The target is the CatB-related O-acetyltransferase from Vibrio vulnificus.

Target sequence: MKEVIKNYYIGLKYKCKVDLTARVSLNLKVGEGTVVEKQCLISNSHIGVYSYIGNESRIFGTDIGNFSSIGPRVIIGENEHLMNKITTSNYLHSEFARKEYTTTNSRRTSIGSDVWIGAGAFIKKGINIGHGSVVGAYSVVTKDVPPYAIVCGIPANIIKFRFAEHVIEKLLTINWWDKDIKLILENKAAFDEANFDNLIRLKDL

Starting binder sequence: RSWQDKLYDFAAALYRRFRRAGKPEYRRVIALLARAMRIYRRGRAAGLAGDPRYQQRLDDAFEDYLRAYEALS

Computed backbone of the complex, before any changes:
């Protein structure tokens, strides 16, 4: 019930859709057109426009850009236990009894725009996932991912890049995901092949 | 239909629901919803829909309700 009222309010305020079963913090900032699916848990995070958060994903202390697609059952930015003390138990190190876990790593996690994170992936707290990158399903990402890289595995490694370097450089200069949303939605044909004509169209938006 | 108009309709529906339930513990949340509804009506009458200060006052008022409702359990 409490989540239903809050999620409806957030949807109205930001022109987004937050499933009534999702658990989100009141300070969630979310952009127009973004969809948060069923049974997600999201705290201390910001999400851009026209992004998608798949069912049962858990996202903590993370900034997500525009037009990014997070698959179902993805975990991003989960707090870690100390490994360099006698015990890993938070019970003996932290104010566990207050029902709040403070992280030993307060660094935020960053997910760019036009990112696709496959189902079941794990993104370590504090890393940066560059614009246009792809994370394969069930990957464990422990290092920063450069823009337009495709990574997968446990631990994840780069298997290739989506485009030749000069195309990537142009796309990163254009930053089409920051352009006027009305123009983006009216010009879907420009988002097909990454050829010269389409790069010109994207630049001119 | 602005998002403020939709929020008002939602607040009014919640207000009626809590009033019908008649539980003493709802007294504060009923009062906070009524306050948010008054802020909306005054801002609409004054033509302030686009004014950032009015928008923030309305947000704050409804968020006060949300915090009070969360505290009930």
């Amino acid at each position: 019930m409490k989540e239903v009222i809050k999620n409806y309010y957030i949807g109205l305020k930001y022109k987004c859709k937050v499933d009534l079963t999702a658990r989100v913090s009141l300070n969630l900032k979310v952009g127009e057109g973004t969809v948060v699916e069923k049974q997600c848990l999201i705290s201390n995070s910001h999400i851009g426009v026209y992004s998608y958060i798949g069912n049962e994903s858990r996202i903590f202390g993370t900034d997500i850009g525009n037009f990014s697609s997070i698959g179902p059952r993805v975990i991003i930015g989960e707090n870690e236990h100390l490994m360099n003390k006698i015990t890993t138990s938070n019970y003996l190190h932290s104010e566990f009894a207050r029902k709040e876990y403070t992280t030993t790593n307060s660094r935020r996690t960053s997910i760019g725009s036009d990112v696709w994170i496959g189902a079941g992936a794990f993104i370590k707290k504090g890393i940066n996932i560059g614009h246009g990158s792809v994370v394969g399903a069930y990957s464990v990402v422990t290092k920063d991912v450069p823009p337009y890289a495709i990574v997968c595995g446990i631990p994840a490694n780069i298997i290739k890049f989506r485009f030749a370097e000069h195309v990537i450089e142009k796309l990163l200069t254009i930053n089409w995901w920051d352009k006027d949303i009305k123009l983006i939605l009216e010009n879907k044909a420009a988002f097909d092949e990454a050829n010269f004509d389409n790069l010109i169209r994207l630049k001119d938006l | 239909r602005s998002w403020q108009d939709k929020l008002y309709d939602f607040a009014a529906a919640l207000y009626r629901r809590f009033r019908r339930a008649g539980k003493p513990e709802y007294r504060r949340v009923i009062a906070l919803l009524a306050r948010a509804m008054r802020i909306y009506r005054r801002g609409r009458a004054a033509g302030l829909a686009g004014d950032p200060r009015y928008q923030q006052r309305l947000d704050d008022a409804f968020e006060d309700y949300l915090r009070a409702y969360e505290a009930l359990s």

Every structure and effect described here comes from a computed prediction, and none has been confirmed by experiment.

## Positions 7 and 62

Leu7, in the binder's first helix, rests against target Tyr9 and Leu12, while Phe62, in its third, meets target Ile5 and Tyr9. What happens with Leu7Met and Phe62Leu together?

Predicted affinity is lower, so the start remains the running best. The model cannot place this binder confidently. All four side chains are hydrophobic, which suggests that shape matters too.

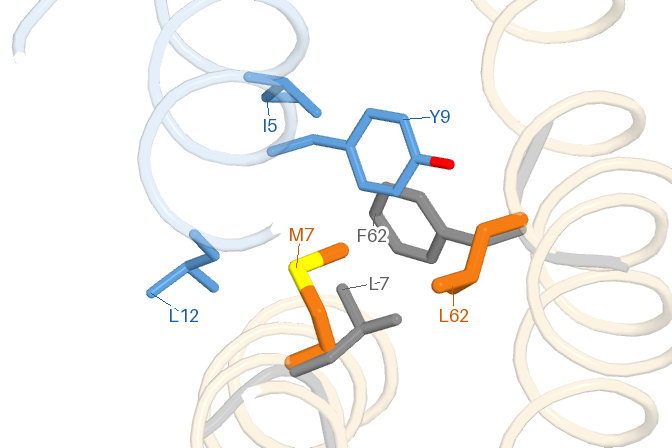
Leu7Met and Phe62Leu laid onto the earlier pose, with old side chains gray, new ones orange, and target Ile5, Tyr9 and Leu12 blue. These views use one predicted model apiece and draw its polar contacts as dashes; only those that persist from model to model count as bonds in the text.

## Position 59

Asp59, in the third helix, only grazes target Tyr9 and Lys13. What does removing its charge with Asp59Asn do?

This design comes out far ahead in the prediction and becomes the running best. Asn59 hydrogen-bonds to Tyr9, including through the backbone, and leans on Lys13, while binder Tyr69 gains a backbone hydrogen bond to target Lys2. A neutral residue probably settles against Tyr9 more easily than a carboxylate, which is costly to strip of water.

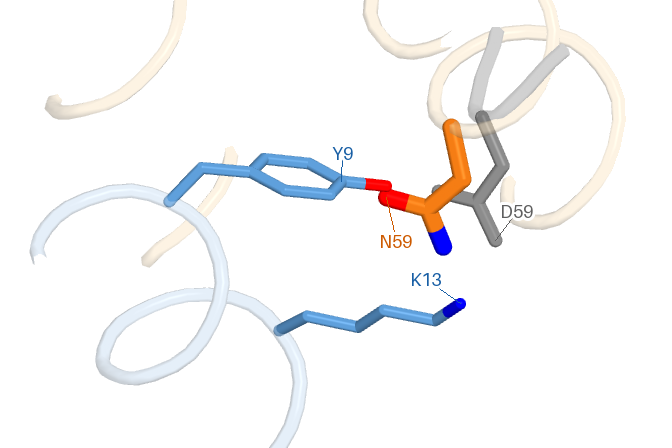
Asp59Asn beside target Tyr9 and Lys13.

## Position 10

In the first helix, Phe10 lies against target Ile5 and Tyr8. How does the smaller side chain of Phe10Leu fare?

It scores far below the running best. Leu10 reaches only Tyr8, and binder Tyr69 loses its Ile5 contact and its bond to Lys2. Despite small gains elsewhere, the hold around Ile5 seems to loosen in this setting.

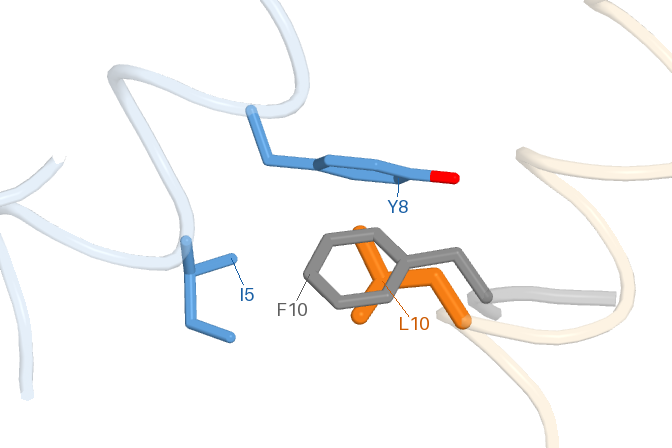
Phe10Leu with target Ile5 and Tyr8.

## Positions 10, 17, 36 and 59

What if Phe10Leu comes with Arg17Tyr, Ala36Phe and Asn59Phe? Phe10 and Asn59 make the contacts just described; Arg17 (first helix) and Ala36 (second) have no steady target partner.

The calculation favors the combination, and all four replacements enter the running best. Phe59 keeps the backbone bond to target Tyr9 and packs against both Tyr9 and Lys13, binder Trp3 reaches target Leu12, and Tyr17 and Phe36 find no lasting contact. The new ring at 59 may offset the cost of Leu10, but no single replacement can take the credit.

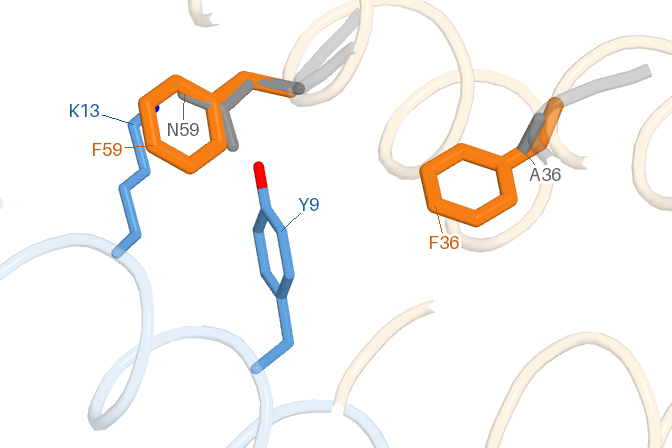
Asn59Phe and Ala36Phe, shown with target Tyr9 and Lys13.

## Positions 63 and 70

In the third helix, Glu63 hydrogen-bonds to target Tyr9, touches Tyr9 and Leu26, and forms a salt bridge with Lys13. Glu70 has a backbone bond to target Lys2 and a salt bridge with target Lys6. What follows from Glu63Gln and Glu70Gln?

Predicted affinity is much lower. Gln63 hydrogen-bonds to Tyr9 and Lys13, and Gln70 keeps the backbone bond, but both salt bridges and the Leu26 contact disappear. Neutral amides seem poor substitutes facing these lysines, at one position or both.

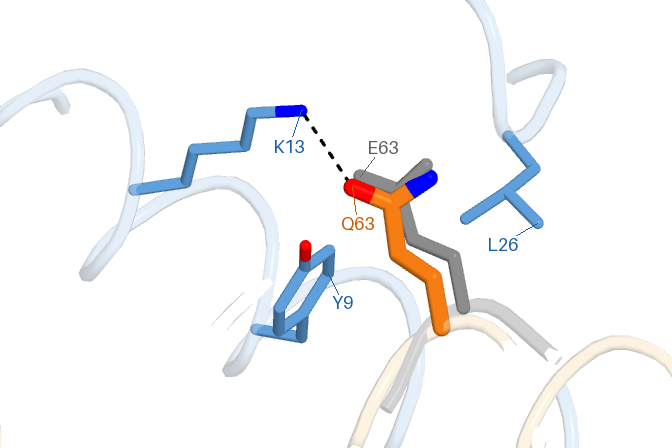
Glu63Gln near target Tyr9, Lys13 and Leu26.

## Positions 6 and 14

Along the binder's first helix, Lys6 touches target Leu12 and Leu14 touches target Ile5. Where do Lys6Ile and Leu14Ala lead?

The design falls far behind in the prediction. Ile6 meets target Tyr8 instead, Ala14 has no steady contact, and binder Glu63 leaves Leu26. Shorter side chains probably leave gaps over Ile5 and Leu12.

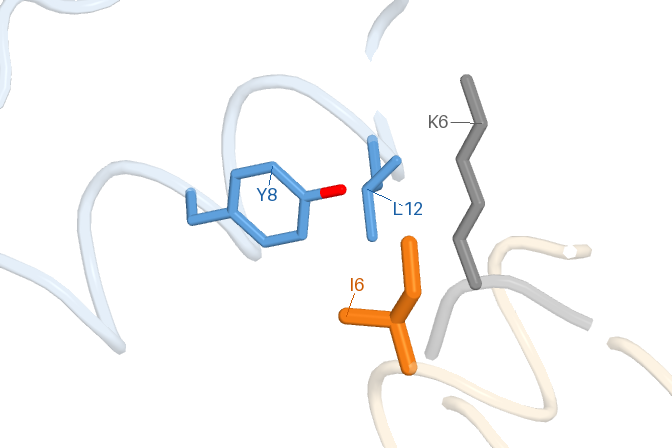
Lys6Ile with target Tyr8 and Leu12.

## Positions 7 and 62 again

Binder Leu7 covers target Tyr9 and Leu12, and Phe62 covers Ile5 and Tyr9. What is the effect of Leu7Tyr with Phe62Ile?

The pair is strongly disfavored by the calculation, and no reliable pose emerges. Tyrosine may crowd position 7, or branched isoleucine may fill the ring's space poorly; without contacts, we cannot tell.

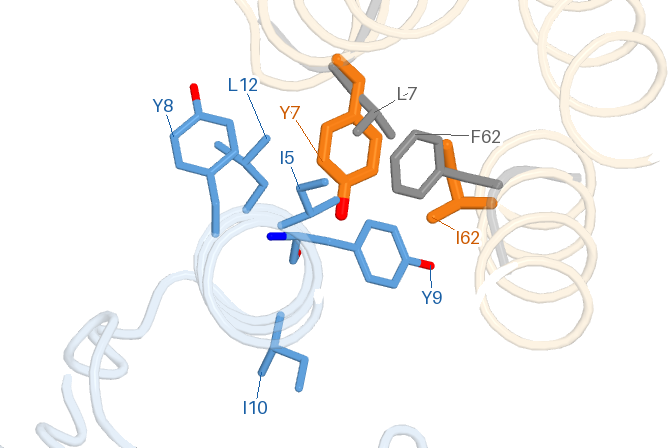
Leu7Tyr and Phe62Ile laid onto the earlier pose, with target Ile5, Tyr8, Tyr9 and Leu12.

## Positions 42 and 69

Arg42, in the second helix, has no steady target contact. Tyr69, late in the third, packs against target Lys2 and makes a backbone bond to it. What do Arg42Asp and Tyr69Trp bring?

Predicted affinity is higher, and both replacements join the running best. Trp69 keeps the bond and spreads across target Met1, Lys2 and Ile5, while binder Leu10 now reaches Ile5. The broader ring is the likelier cause, although Asp42, still out of contact, could help by making the binder less positive toward a lysine-rich site.

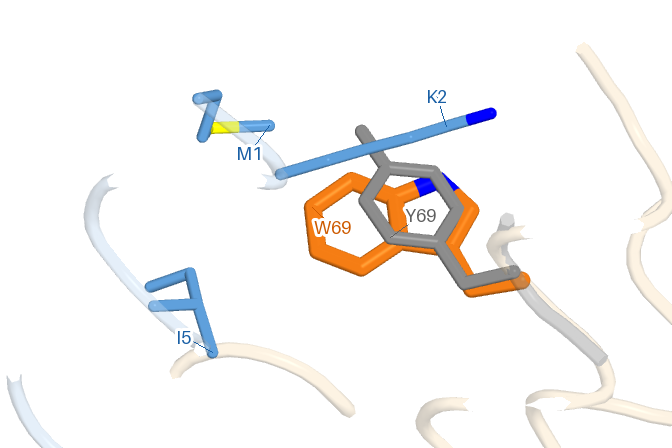
Tyr69Trp with target Met1, Lys2 and Ile5.

## Position 66

Leu66, in the third helix, sits against target Tyr9 and Leu26. Does Leu66Phe make a difference?

The prediction is essentially unchanged, so Leu66 stays. Phe66 touches target Lys2, Ile5, Lys6 and Leu26 but gives up Tyr9, and binder Phe62 loses Ile5. The gains and losses apparently cancel.

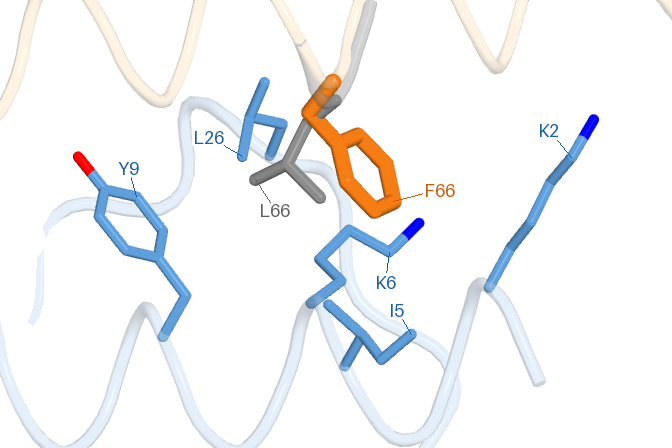
Leu66Phe among target Lys2, Ile5, Lys6, Tyr9 and Leu26.

## Position 62

Binder Phe62 contacts target Ile5 and Tyr9. What does the added hydroxyl of Phe62Tyr do?

This design scores below the running best. Tyr62 retains Tyr9 but loses Ile5, perhaps because a polar tip displaces the ring from its nonpolar seat.

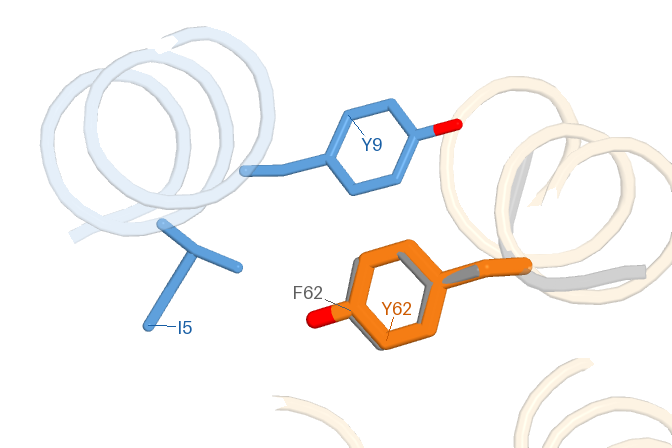
Phe62Tyr beside target Ile5 and Tyr9.

## Positions 59 and 63

Binder Phe59 and Glu63 both engage target Tyr9 and Lys13, and Glu63 also touches Leu26. How do Phe59Ala and Glu63Leu compare?

They come out far behind in the prediction. Ala59 keeps the backbone bond and the Lys13 contact but stops packing on Tyr9. Leu63 only rests against Tyr9, and binder Leu10 loses Ile5. The missing ring and the missing polar bonds could both contribute.

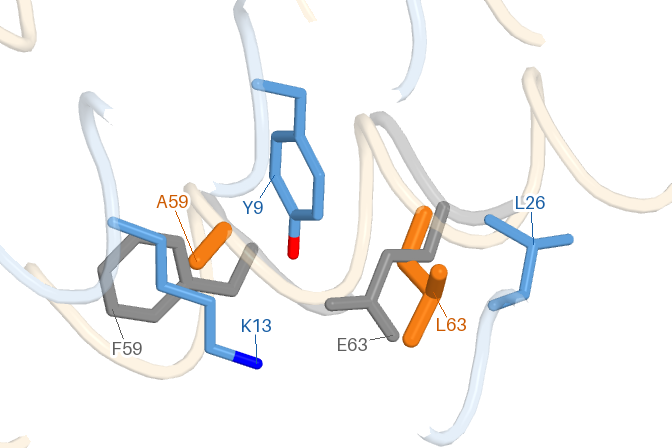
Phe59Ala and Glu63Leu with target Tyr9, Lys13 and Leu26.

## Positions 63 and 66

Binder Glu63 and Leu66 each touch target Tyr9 and Leu26, with Glu63 also pairing with Lys13. What happens when Glu63Asp and Leu66Ala shorten both?

Predicted affinity drops sharply. Asp63 preserves the salt bridge and the hydrogen bond to Tyr9 but misses Leu26. Ala66 touches only Leu26, and binder Phe62 loses Ile5. Keeping the charge does not appear to make up for thinner packing.

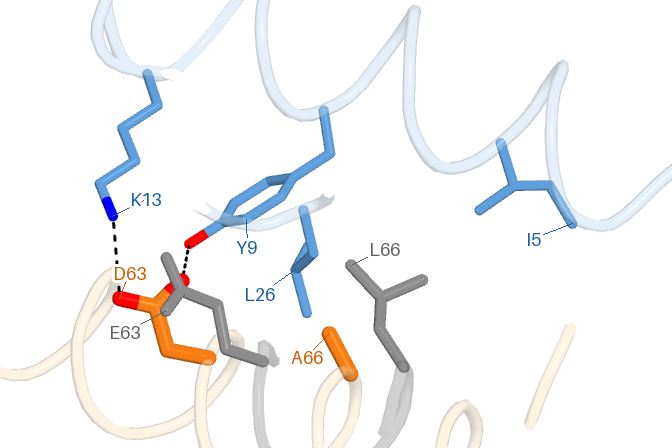
Glu63Asp and Leu66Ala with target Ile5, Tyr9, Lys13 and Leu26.

## Positions 7 and 70

Binder Leu7 lies on target Tyr9 and Leu12, while Glu70 in the running best sits near the like charge of target Glu3. What comes of Leu7Ser with Glu70Gln?

The design scores far below the running best, and its placement is uncertain. Any relief from repulsion is plausibly outweighed by a small polar residue at 7, although an earlier design with Gln70 also fared badly.

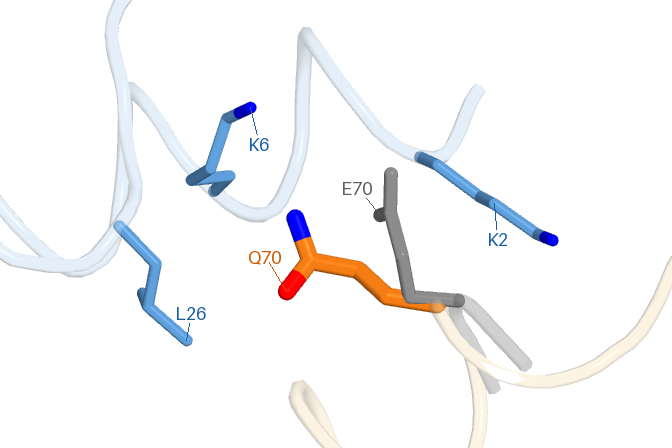
Glu70Gln with target Lys2, Lys6 and Leu26.

## Positions 17 and 62

Binder Tyr17 now touches target Met1, and Phe62 meets Ile5 and Tyr9. How does the interface respond to Tyr17Trp and Phe62Leu?

The calculation disfavors them. Leu62 keeps both partners, but Trp17 moves to target Lys2 and the binder shifts. Binder Lys6 and Leu7 turn toward Tyr8, leaving Leu12 and Tyr9 respectively, and Phe59 loses its backbone bond. Either replacement could drive this apparently poorer fit.

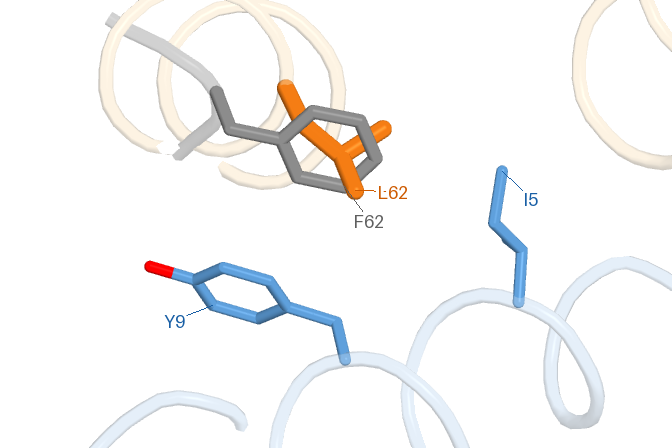
Phe62Leu with target Ile5 and Tyr9.

## Position 63

Binder Glu63 bonds to target Tyr9 and Lys13 and touches Leu26. What does the large ring of Glu63Trp do in its place?

Predicted affinity is far lower. Trp63 packs against Tyr9 and Leu26 but makes neither polar bond. Phe59 gains target Leu12, while binder Lys6 loses Leu12 and Leu7 loses Tyr9. Bulk seems unable to replace glutamate's bonds, and may disturb the first helix's fit.

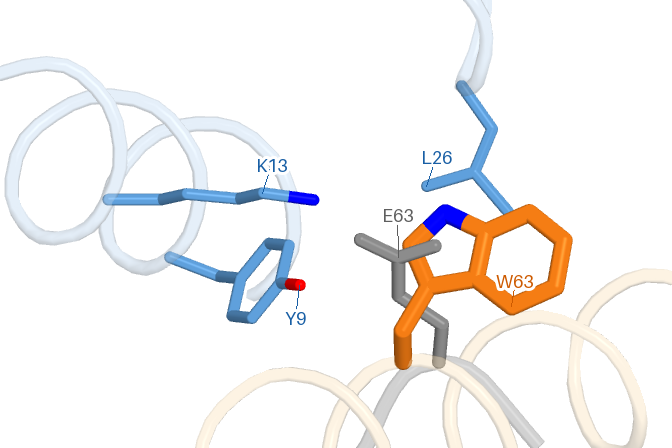
Glu63Trp near target Tyr9, Lys13 and Leu26.

## What the predictions favor

The overall best design carries Phe10Leu, Arg17Tyr, Ala36Phe, Arg42Asp, Asp59Phe and Tyr69Trp. It scores far above the start, with a confidently modelled interface.

Final binder sequence: RSWQDKLYDLAAALYRYFRRAGKPEYRRVIALLARFMRIYRDGRAAGLAGDPRYQQRLFDAFEDYLRAWEALS

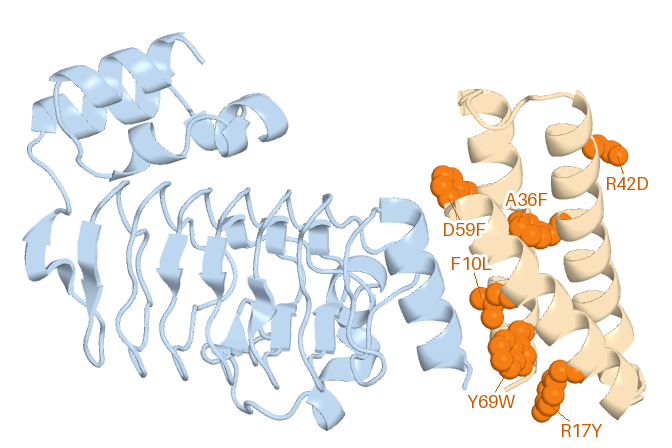
The final complex, with the target pale blue, the binder pale orange, and side chains that differ from the start as orange spheres.

The predictions favor a binder whose first and third helices cover the target's Ile5, Tyr8, Tyr9 and Leu12 with well-fitted hydrophobic side chains. Binder Leu7 and Phe62 look central: every design changing either falls behind, although only Phe62Tyr is tested alone. Lys6 and Leu14 appear worth keeping as a pair, and position 66 accepts leucine or phenylalanine. Leucine at 10 is disfavored alone and is retained only alongside other replacements.

Around this core, the calculation prefers a neutral residue at 59, either asparagine or, in combination, phenylalanine. It favors glutamate at 63 to link target Tyr9 and Lys13, and probably tryptophan at 69 to cover Met1, Lys2 and Ile5. The evidence for Tyr17, Phe36, Asp42 and Glu70 comes only from combined changes.

The predictions argue against aspartate at 59, a hydroxyl at 62, removing the charge at 63, and trimming interface side chains to alanine or serine.